Side-chain substitutions in a nanobody designed against a bacterial DUF1788 domain-containing protein

Target sequence: MSDSLSERLAEVLPRITSEAFLSSQGIGNEIACYIFDYPASKELRVREHIEVLLENFSRYHKDKSVLHLDLLDVVVTYLKKRGLFDKTLKMESTKGGAAVLRALKGPLSAEKLRDFIATEYEPTNYDLLLLSGVGSVWPMLRAHSLLNCLHTVVEKTPLVMFYPGSFDGTTLRLFGRITTASRPGTKHYYRAFILVPRGNQP

Starting nanobody sequence: DVQLVESGGGVVQPGGSLRLSCVASGYSVSRLITGWYRQAPGKEREKVAHITRKGRTDYADSAKGRFTISRDESKNTVYLQMNSLRPEDTAAYYCRARDGLRSKVYWGQGTLVTVSS

In silico complex, binder last:
Amino acid sequence: MSDSLSERLAEVLPRITSEAFLSSQGIGNEIACYIFDYPASKELRVREHIEVLLENFSRYHKDKSVLHLDLLDVVVTYLKKRGLFDKTLKMESTKGGAAVLRALKGPLSAEKLRDFIATEYEPTNYDLLLLSGVGSVWPMLRAHSLLNCLHTVVEKTPLVMFYPGSFDGTTLRLFGRITTASRPGTKHYYRAFILVPRGNQP
Amino acid sequence: DVQLVESGGGVVQPGGSLRLSCVASGYSVSRLITGWYRQAPGKEREKVAHITRKGRTDYADSAKGRFTISRDESKNTVYLQMNSLRPEDTAAYYCRARDGLRSKVYWGQGTLVTVSS
């Protein structure tokens, strides 16, 4: 019959277009981040659904101002503007991916990318932010590190993140195994919520 | 199919005024963030002003108090009213619109403003 991913995907649009959702804000200095987790093996199906969401916003929710950021596209745009993109391609072809990761640790810090996002995309001008491409930029960019510093440039705009892994309400596990949860006592500037629960699971 | 066409540039004396127009086709200006940028010879293109979908405006420090951005949805047009013009305002002025859904940016071809001293 229908699979649970397809049923969960169908719930995304009604939830993110509701007045209650769009009027929601972070608490204090935090942004509200709503996680749609999914098995990484289903990446193509989720990407196809994101296109359906974008088309629905374009045609049927014209009163909503939405910013969609695919993190790989953001990184590529950033590297091009820094004059680093061609160098990165050449390094990958001659020295491999590990060399690229080492070389990009400084240029791709979460803070530098936050500042770039503020300047290039101006996210405070939108009612809703959608983030995708989390798996495509790992480990060059860790999504939770970026989310933790985005509060200064996103303010109170609700944010939906499509996450290839699992989120149980407390811990994010990229690809189902790579923990990105903060330690107790570590200050967060975002609070994560489950967007569409996985059926009747606790 | 999406185009932005600027008009209203010209030559003016210091202290004068001009109104630039940016007519859009292929989409509604009310659903986009629209703005004006300028590029003087030998300089990088810089933001002058923008207007959001909900009508909030923002201005570069160099434009505050002298320039006003506005929008007329019935004509699908965004305006930049420029008053108290100075020689340093001489530049090509470009209309820019962003569609956040696709992270796509549209530029016009530009209109030249010359303020002769």

The site spans helical target residues (including E51, L54, E55, S58, E120, Y121, T124 and N125), a strand from S65 to L69, and loop residues such as K62, D63, E122, Y126 and D127. The nanobody's CDR3 pairs with the strand and reaches the helices, CDR2 lies near D63 and T124 to D127, and CDR1 meets K62, N125 and Y126. Both chains are numbered sequentially, without an antibody numbering scheme.

All structures and outcomes here are calculated, not measured. Each round substitutes nanobody residues in the working design, the best so far, and is compared with it.

Round 1. R98H in CDR3 leaves predicted affinity essentially unchanged. The arginine forms a salt bridge and a backbone hydrogen bond with target E120 and rests against Y121. Histidine gives up E120, keeps Y121, and both touches and hydrogen-bonds to Y126. Nanobody Y37, H50 and R96 gain hydrogen bonds, while R31, T52 and R53 lose contacts. Gains and losses appear to cancel, and the substitution is not retained.

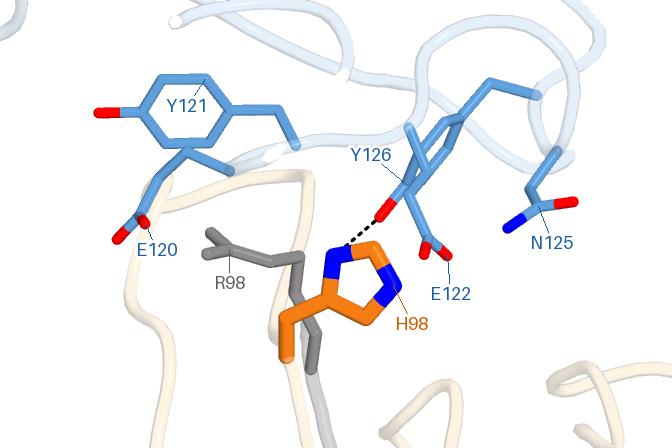
R98H near target E120, Y121 and Y126, with the old side chain in gray, the new one in orange and target residues in blue. In every panel, a dashed line is a polar contact in that particular model; only those that persist from model to model count as bonds in the text.

Round 2. With R56E in CDR2, the modelled interface deteriorates sharply. The arginine donates a hydrogen bond to the backbone of target T124, whereas the variant cannot be placed reliably on the target. Glutamate cannot act as that donor, and its charge is plausibly unwelcome near the acidic target residues E122 and D127. R56 stays.

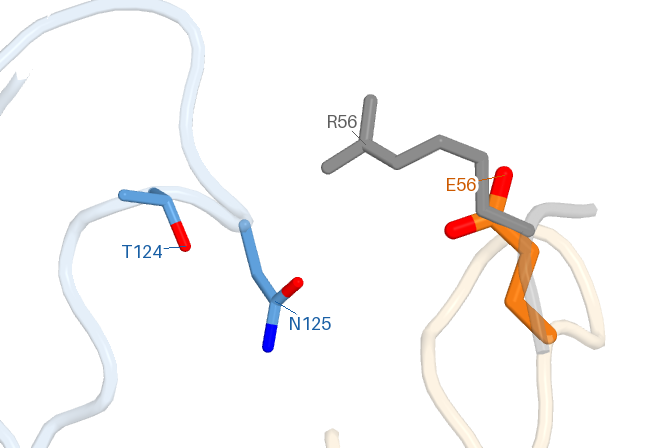
R56E beside target T124 and N125.

Round 3. R31Y in CDR1 and G100R in CDR3 are together predicted to be highly damaging. In the working design, R31 lies against target K62, and G100 makes a main-chain hydrogen bond with target H68. The variant has no dependable bound arrangement. A long side chain replacing glycine could crowd the target strand, but the effects of the two substitutions cannot be separated. Both are discarded.

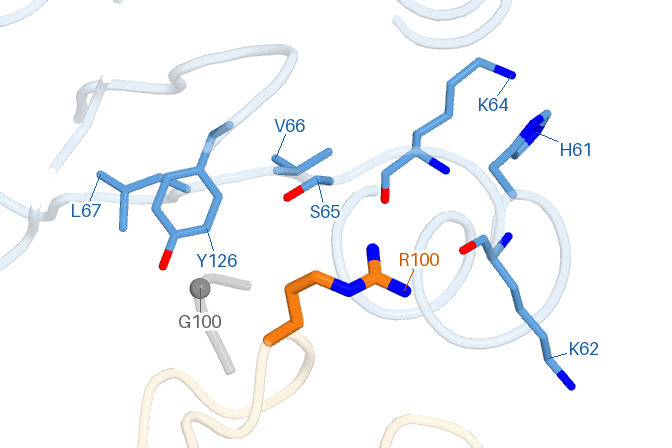
G100R, with the variant laid onto the earlier design's pose, near target S65, V66, L67 and Y126.

Round 4. R53V in CDR2 is predicted to boost binding. The arginine hydrogen-bonds to the backbone of target D63, touches S65 and forms a salt bridge with D127. Valine makes only nonpolar contact with D63 and S65, while nanobody H50 gains a hydrogen bond to target N125. A compact side chain may let the loop settle better, and an exposed salt bridge often contributes little. The variant becomes the working design.

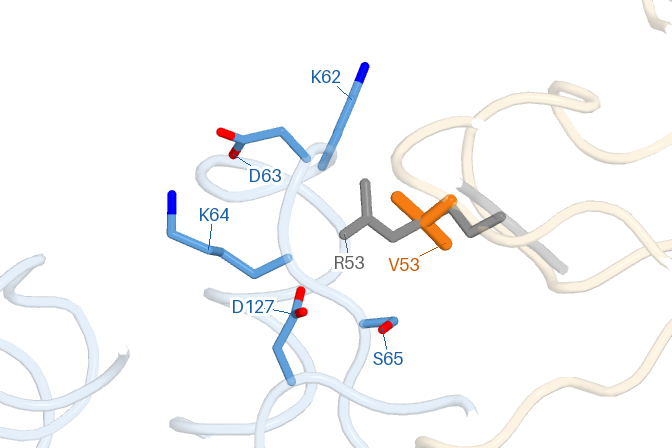
R53V beside target D63, S65 and D127.

Round 5. Predicted affinity decreases with R56I in CDR2. The arginine's hydrogen bond to the target T124 backbone disappears, and isoleucine finds no lasting contact in its place. Together with round 2, this suggests that the position benefits from a long hydrogen-bond donor, with a hydrophobic replacement less harmful than an acidic one. The arginine is kept.

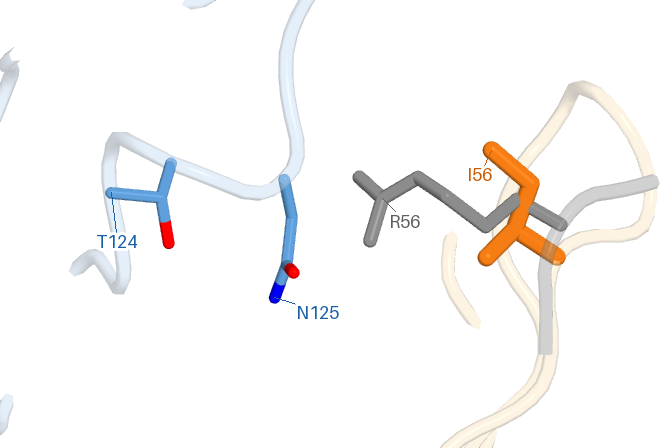
R56I beside target T124 and N125.

Round 6. The CDR3 substitution R102V ranks far worse. Here the arginine lies along target L54 and forms a salt bridge with E55, while the valine variant yields no trustworthy model of the complex. Valine lacks both the reach and the charge to serve this acidic helix face, and its branching may also disturb the loop. The working design is unchanged.

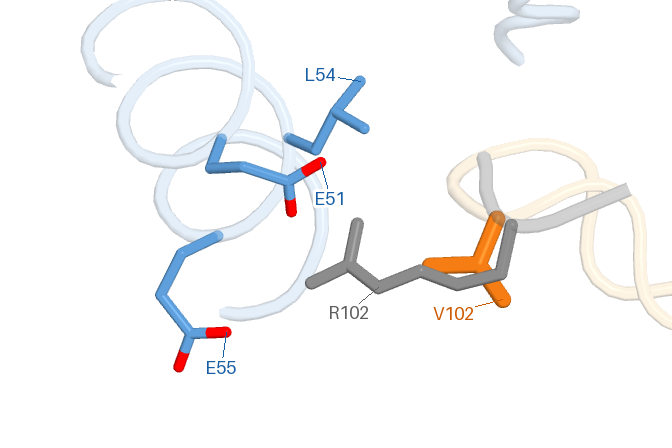
R102V, with the variant laid onto the earlier design's pose, near target E51, L54 and E55.

Round 7. With I33V in CDR1 and S103N in CDR3, the modelled interface improves. Valine preserves the isoleucine's contacts with target N125 and Y126 using a slightly smaller side chain. At position 103, the serine's hydrogen bond to the target H68 backbone gives way to contact between asparagine and Y121. Either substitution, or both, could account for the gain, and both are carried forward.

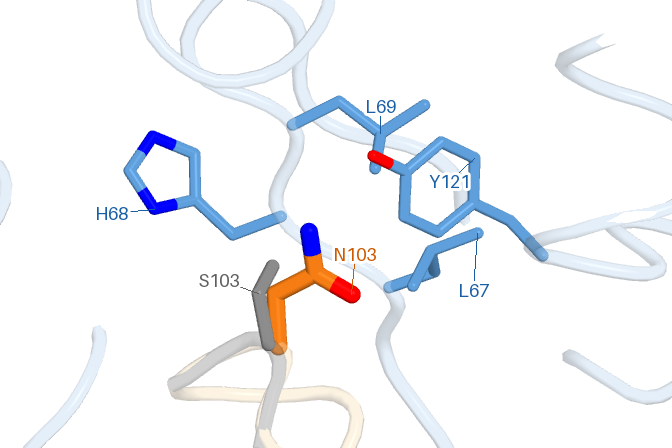
S103N near target H68 and Y121.

Round 8. N103W in CDR3 is predicted to diminish binding greatly. The asparagine touches target Y121, and tryptophan extends this contact to E120. Nanobody R98, however, loses its salt bridge with E120 and turns to E122 and the Y121 backbone. The large ring probably crowds this corner and displaces its neighbour, so the added contact brings no benefit. N103 remains.

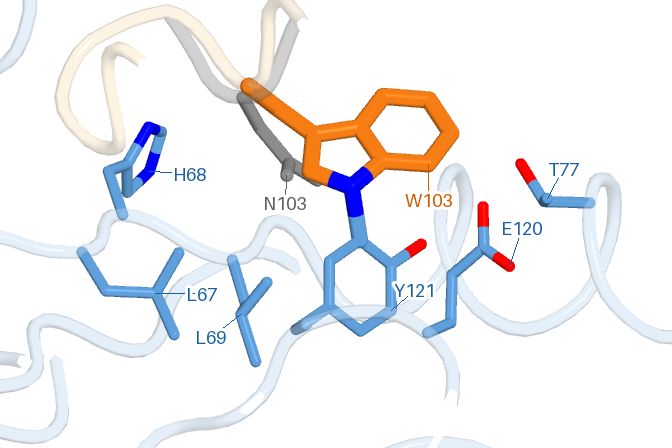
N103W near target H68, E120 and Y121.

Round 9. R98H in CDR3, now tested alongside V33, V53 and N103, is predicted to be advantageous. As before, the arginine's bonds to target E120 are exchanged for contact and a hydrogen bond with Y126, while Y121 stays engaged. Nanobody R96 picks up the E120 backbone, and R56 hydrogen-bonds to target N125. The losses elsewhere seen in round 1 do not recur, which may explain why the same substitution helps in this background. H98 joins the working design.

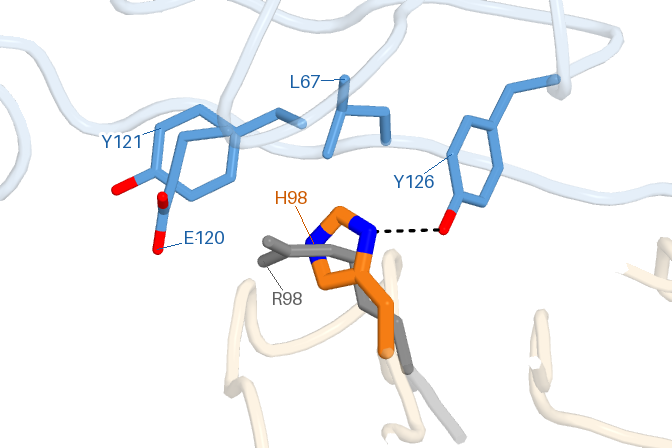
R98H among target E120, Y121 and Y126.

Round 10. Y27H in CDR1 makes no appreciable difference to predicted binding. Neither tyrosine nor histidine maintains contact with the target, so the position appears to lie outside the interface. The substitution is not adopted.

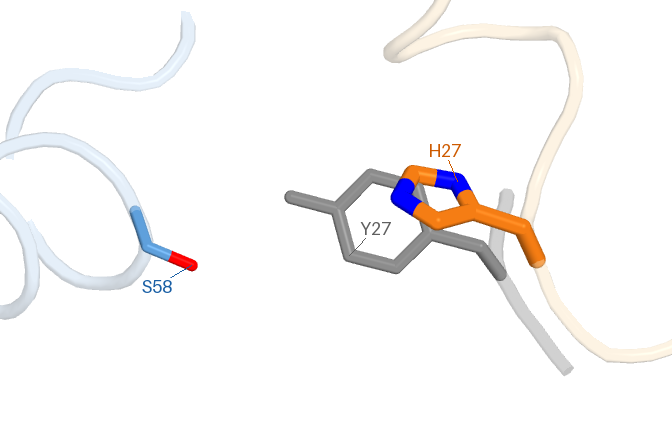
Y27H, shown with target S58.

Round 11. L101R in CDR3 is predicted to be tolerated, with no real gain or loss. The leucine sits against target L54, F57, S58 and V66 and makes a main-chain hydrogen bond with V66. Arginine keeps that bond and the L54 contact, and hydrogen-bonds to S58. Nanobody R102 loses its hold on target E51, L54 and E55, while nanobody K54 adds contact with D127. The preserved backbone pairing may matter more than the side chain, and L101 is kept.

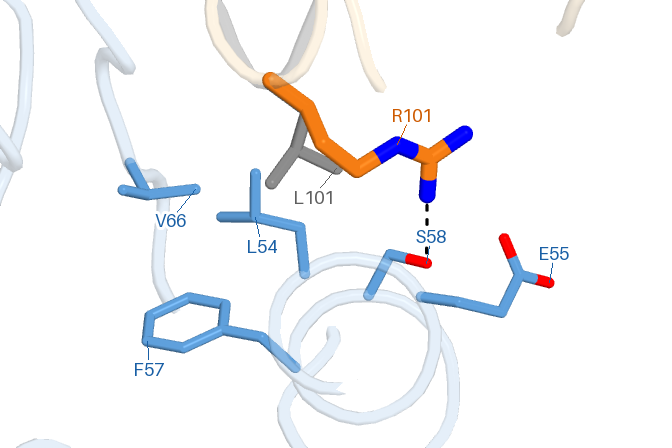
L101R near target L54, F57, S58 and V66.

Round 12. Predicted affinity decreases steeply with G100V in CDR3. The glycine pairs through its backbone with target H68, and with valine no reliable complex is obtained. Glycine probably permits a close approach to the strand, or a backbone conformation, that a branched residue cannot match. This is consistent with round 3, although it does not clear R31Y. The glycine stays.

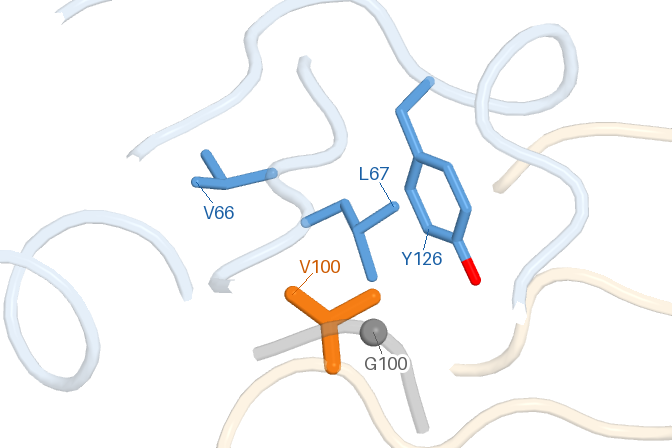
G100V near target V66, L67 and Y126.

Round 13. L101M in CDR3 ranks about level with the working design. Methionine, similarly hydrophobic, reproduces the leucine's contacts with target L54, F57, S58 and V66, including the main-chain bond. Nanobody R31 loses contact with S58, and R102 with target E51 and L54, at no evident cost. The substitution is set aside.

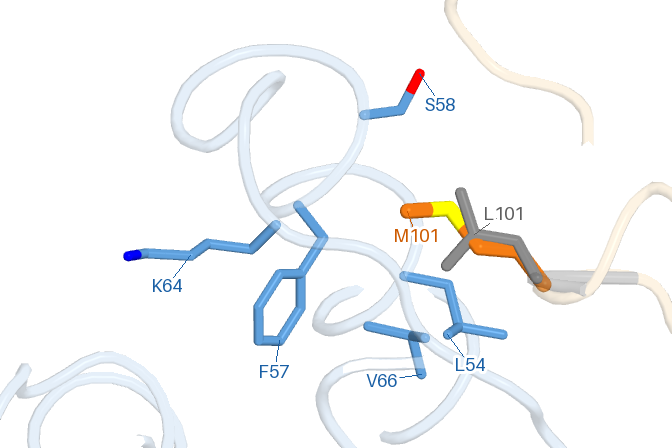
L101M against target L54, F57, S58 and V66.

Round 14. The modelled interface deteriorates with R102F in CDR3. Phenylalanine keeps the arginine's contact with target L54 and adds S58, but cannot form its salt bridges with E51 and E55. Its greater reach may explain why it fares less poorly than valine. Those salt bridges also vanish in round 11 without penalty, however, so their loss may not be the whole explanation. R102 is retained.

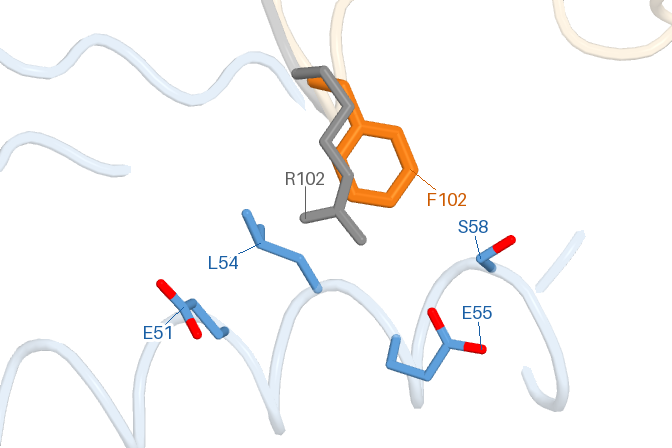
R102F beside target E51, L54, E55 and S58.

Round 15. V105W in CDR3 is predicted to be severely damaging. The valine only grazes target E120 and Y121, whereas tryptophan presses against both. Nanobody R96 trades its hydrogen bond to the E120 backbone for a salt bridge with E122, and nanobody K54 adds contact with D127. As in round 8, a bulky ring at this spot seems to push an arginine away from E120. The valine remains.

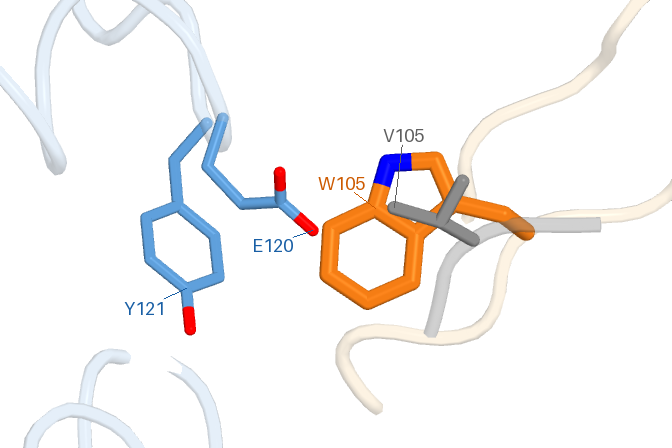
V105W beside target E120 and Y121.

Round 16. With L101A in CDR3, predicted affinity holds roughly steady. Alanine loses the leucine's side-chain contacts with target L54, F57, S58 and V66 but keeps the main-chain bond to V66. Nanobody R31 loses a hydrogen bond to the S58 backbone, R102 releases target E51 and L54, and nanobody K54 adds contact with D127. That so much can go is surprising, and again points to the backbone as this position's main contribution. The substitution is not carried forward.

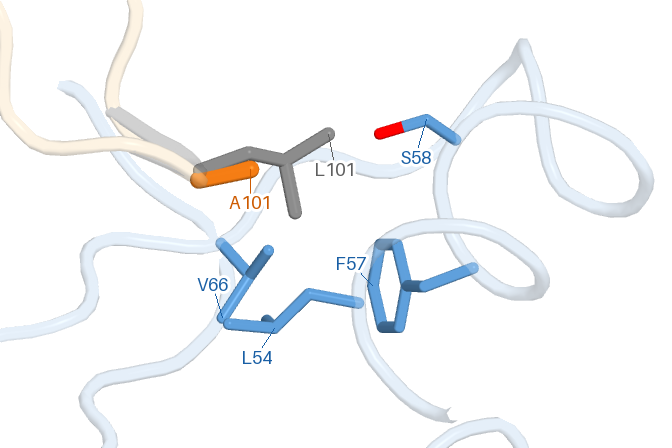
L101A near target L54, F57, S58 and V66.

The best design overall is that of round 9, carrying I33V, R53V, R98H and S103N. It ranks far better than the starting nanobody, and its interface is predicted with confidence.

Final nanobody sequence: DVQLVESGGGVVQPGGSLRLSCVASGYSVSRLVTGWYRQAPGKEREKVAHITVKGRTDYADSAKGRFTISRDESKNTVYLQMNSLRPEDTAAYYCRAHDGLRNKVYWGQGTLVTVSS

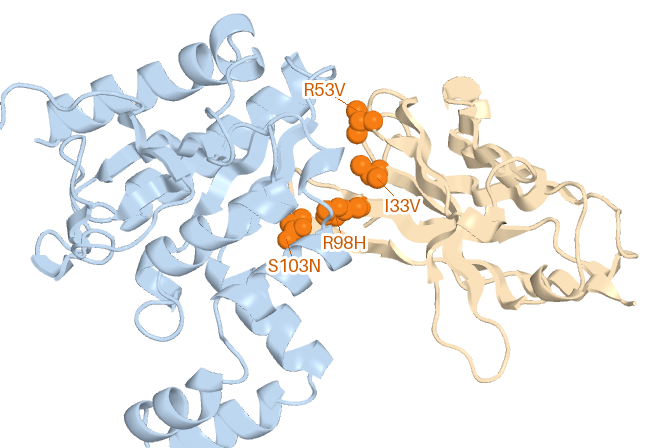
The whole final complex, with the target in pale blue, the nanobody in pale orange and the side chains that differ from the start as orange spheres.

For this target, the predictions favor a CDR3 that pairs its backbone with the strand, through nanobody G100 to target H68 and position 101 to target V66. Glycine is preferred at 100, while 101 accepts leucine, methionine, arginine or alanine. Arginine is favored at 102, facing the acidic helix, and at 56, where it donates a hydrogen bond to target T124 or N125. Compact valine suits position 53 beside target S65. Histidine at 98 suits target Y121 and Y126, though its advantage appears only alongside the other retained substitutions, and V33 and N103 are supported only as a pair. In the final model, nanobody K47 and K54 also form salt bridges with target E122 and D127, and nanobody H50 and R96 hydrogen-bond to target N125 and the E120 backbone, but these positions are untested.

The predictions disfavor acidic or hydrophobic replacements at nanobody position 56, added bulk at 100, hydrophobic replacements at 102, and tryptophan at 103 or 105, where the space beside target E120 and Y121 appears better served by modest side chains.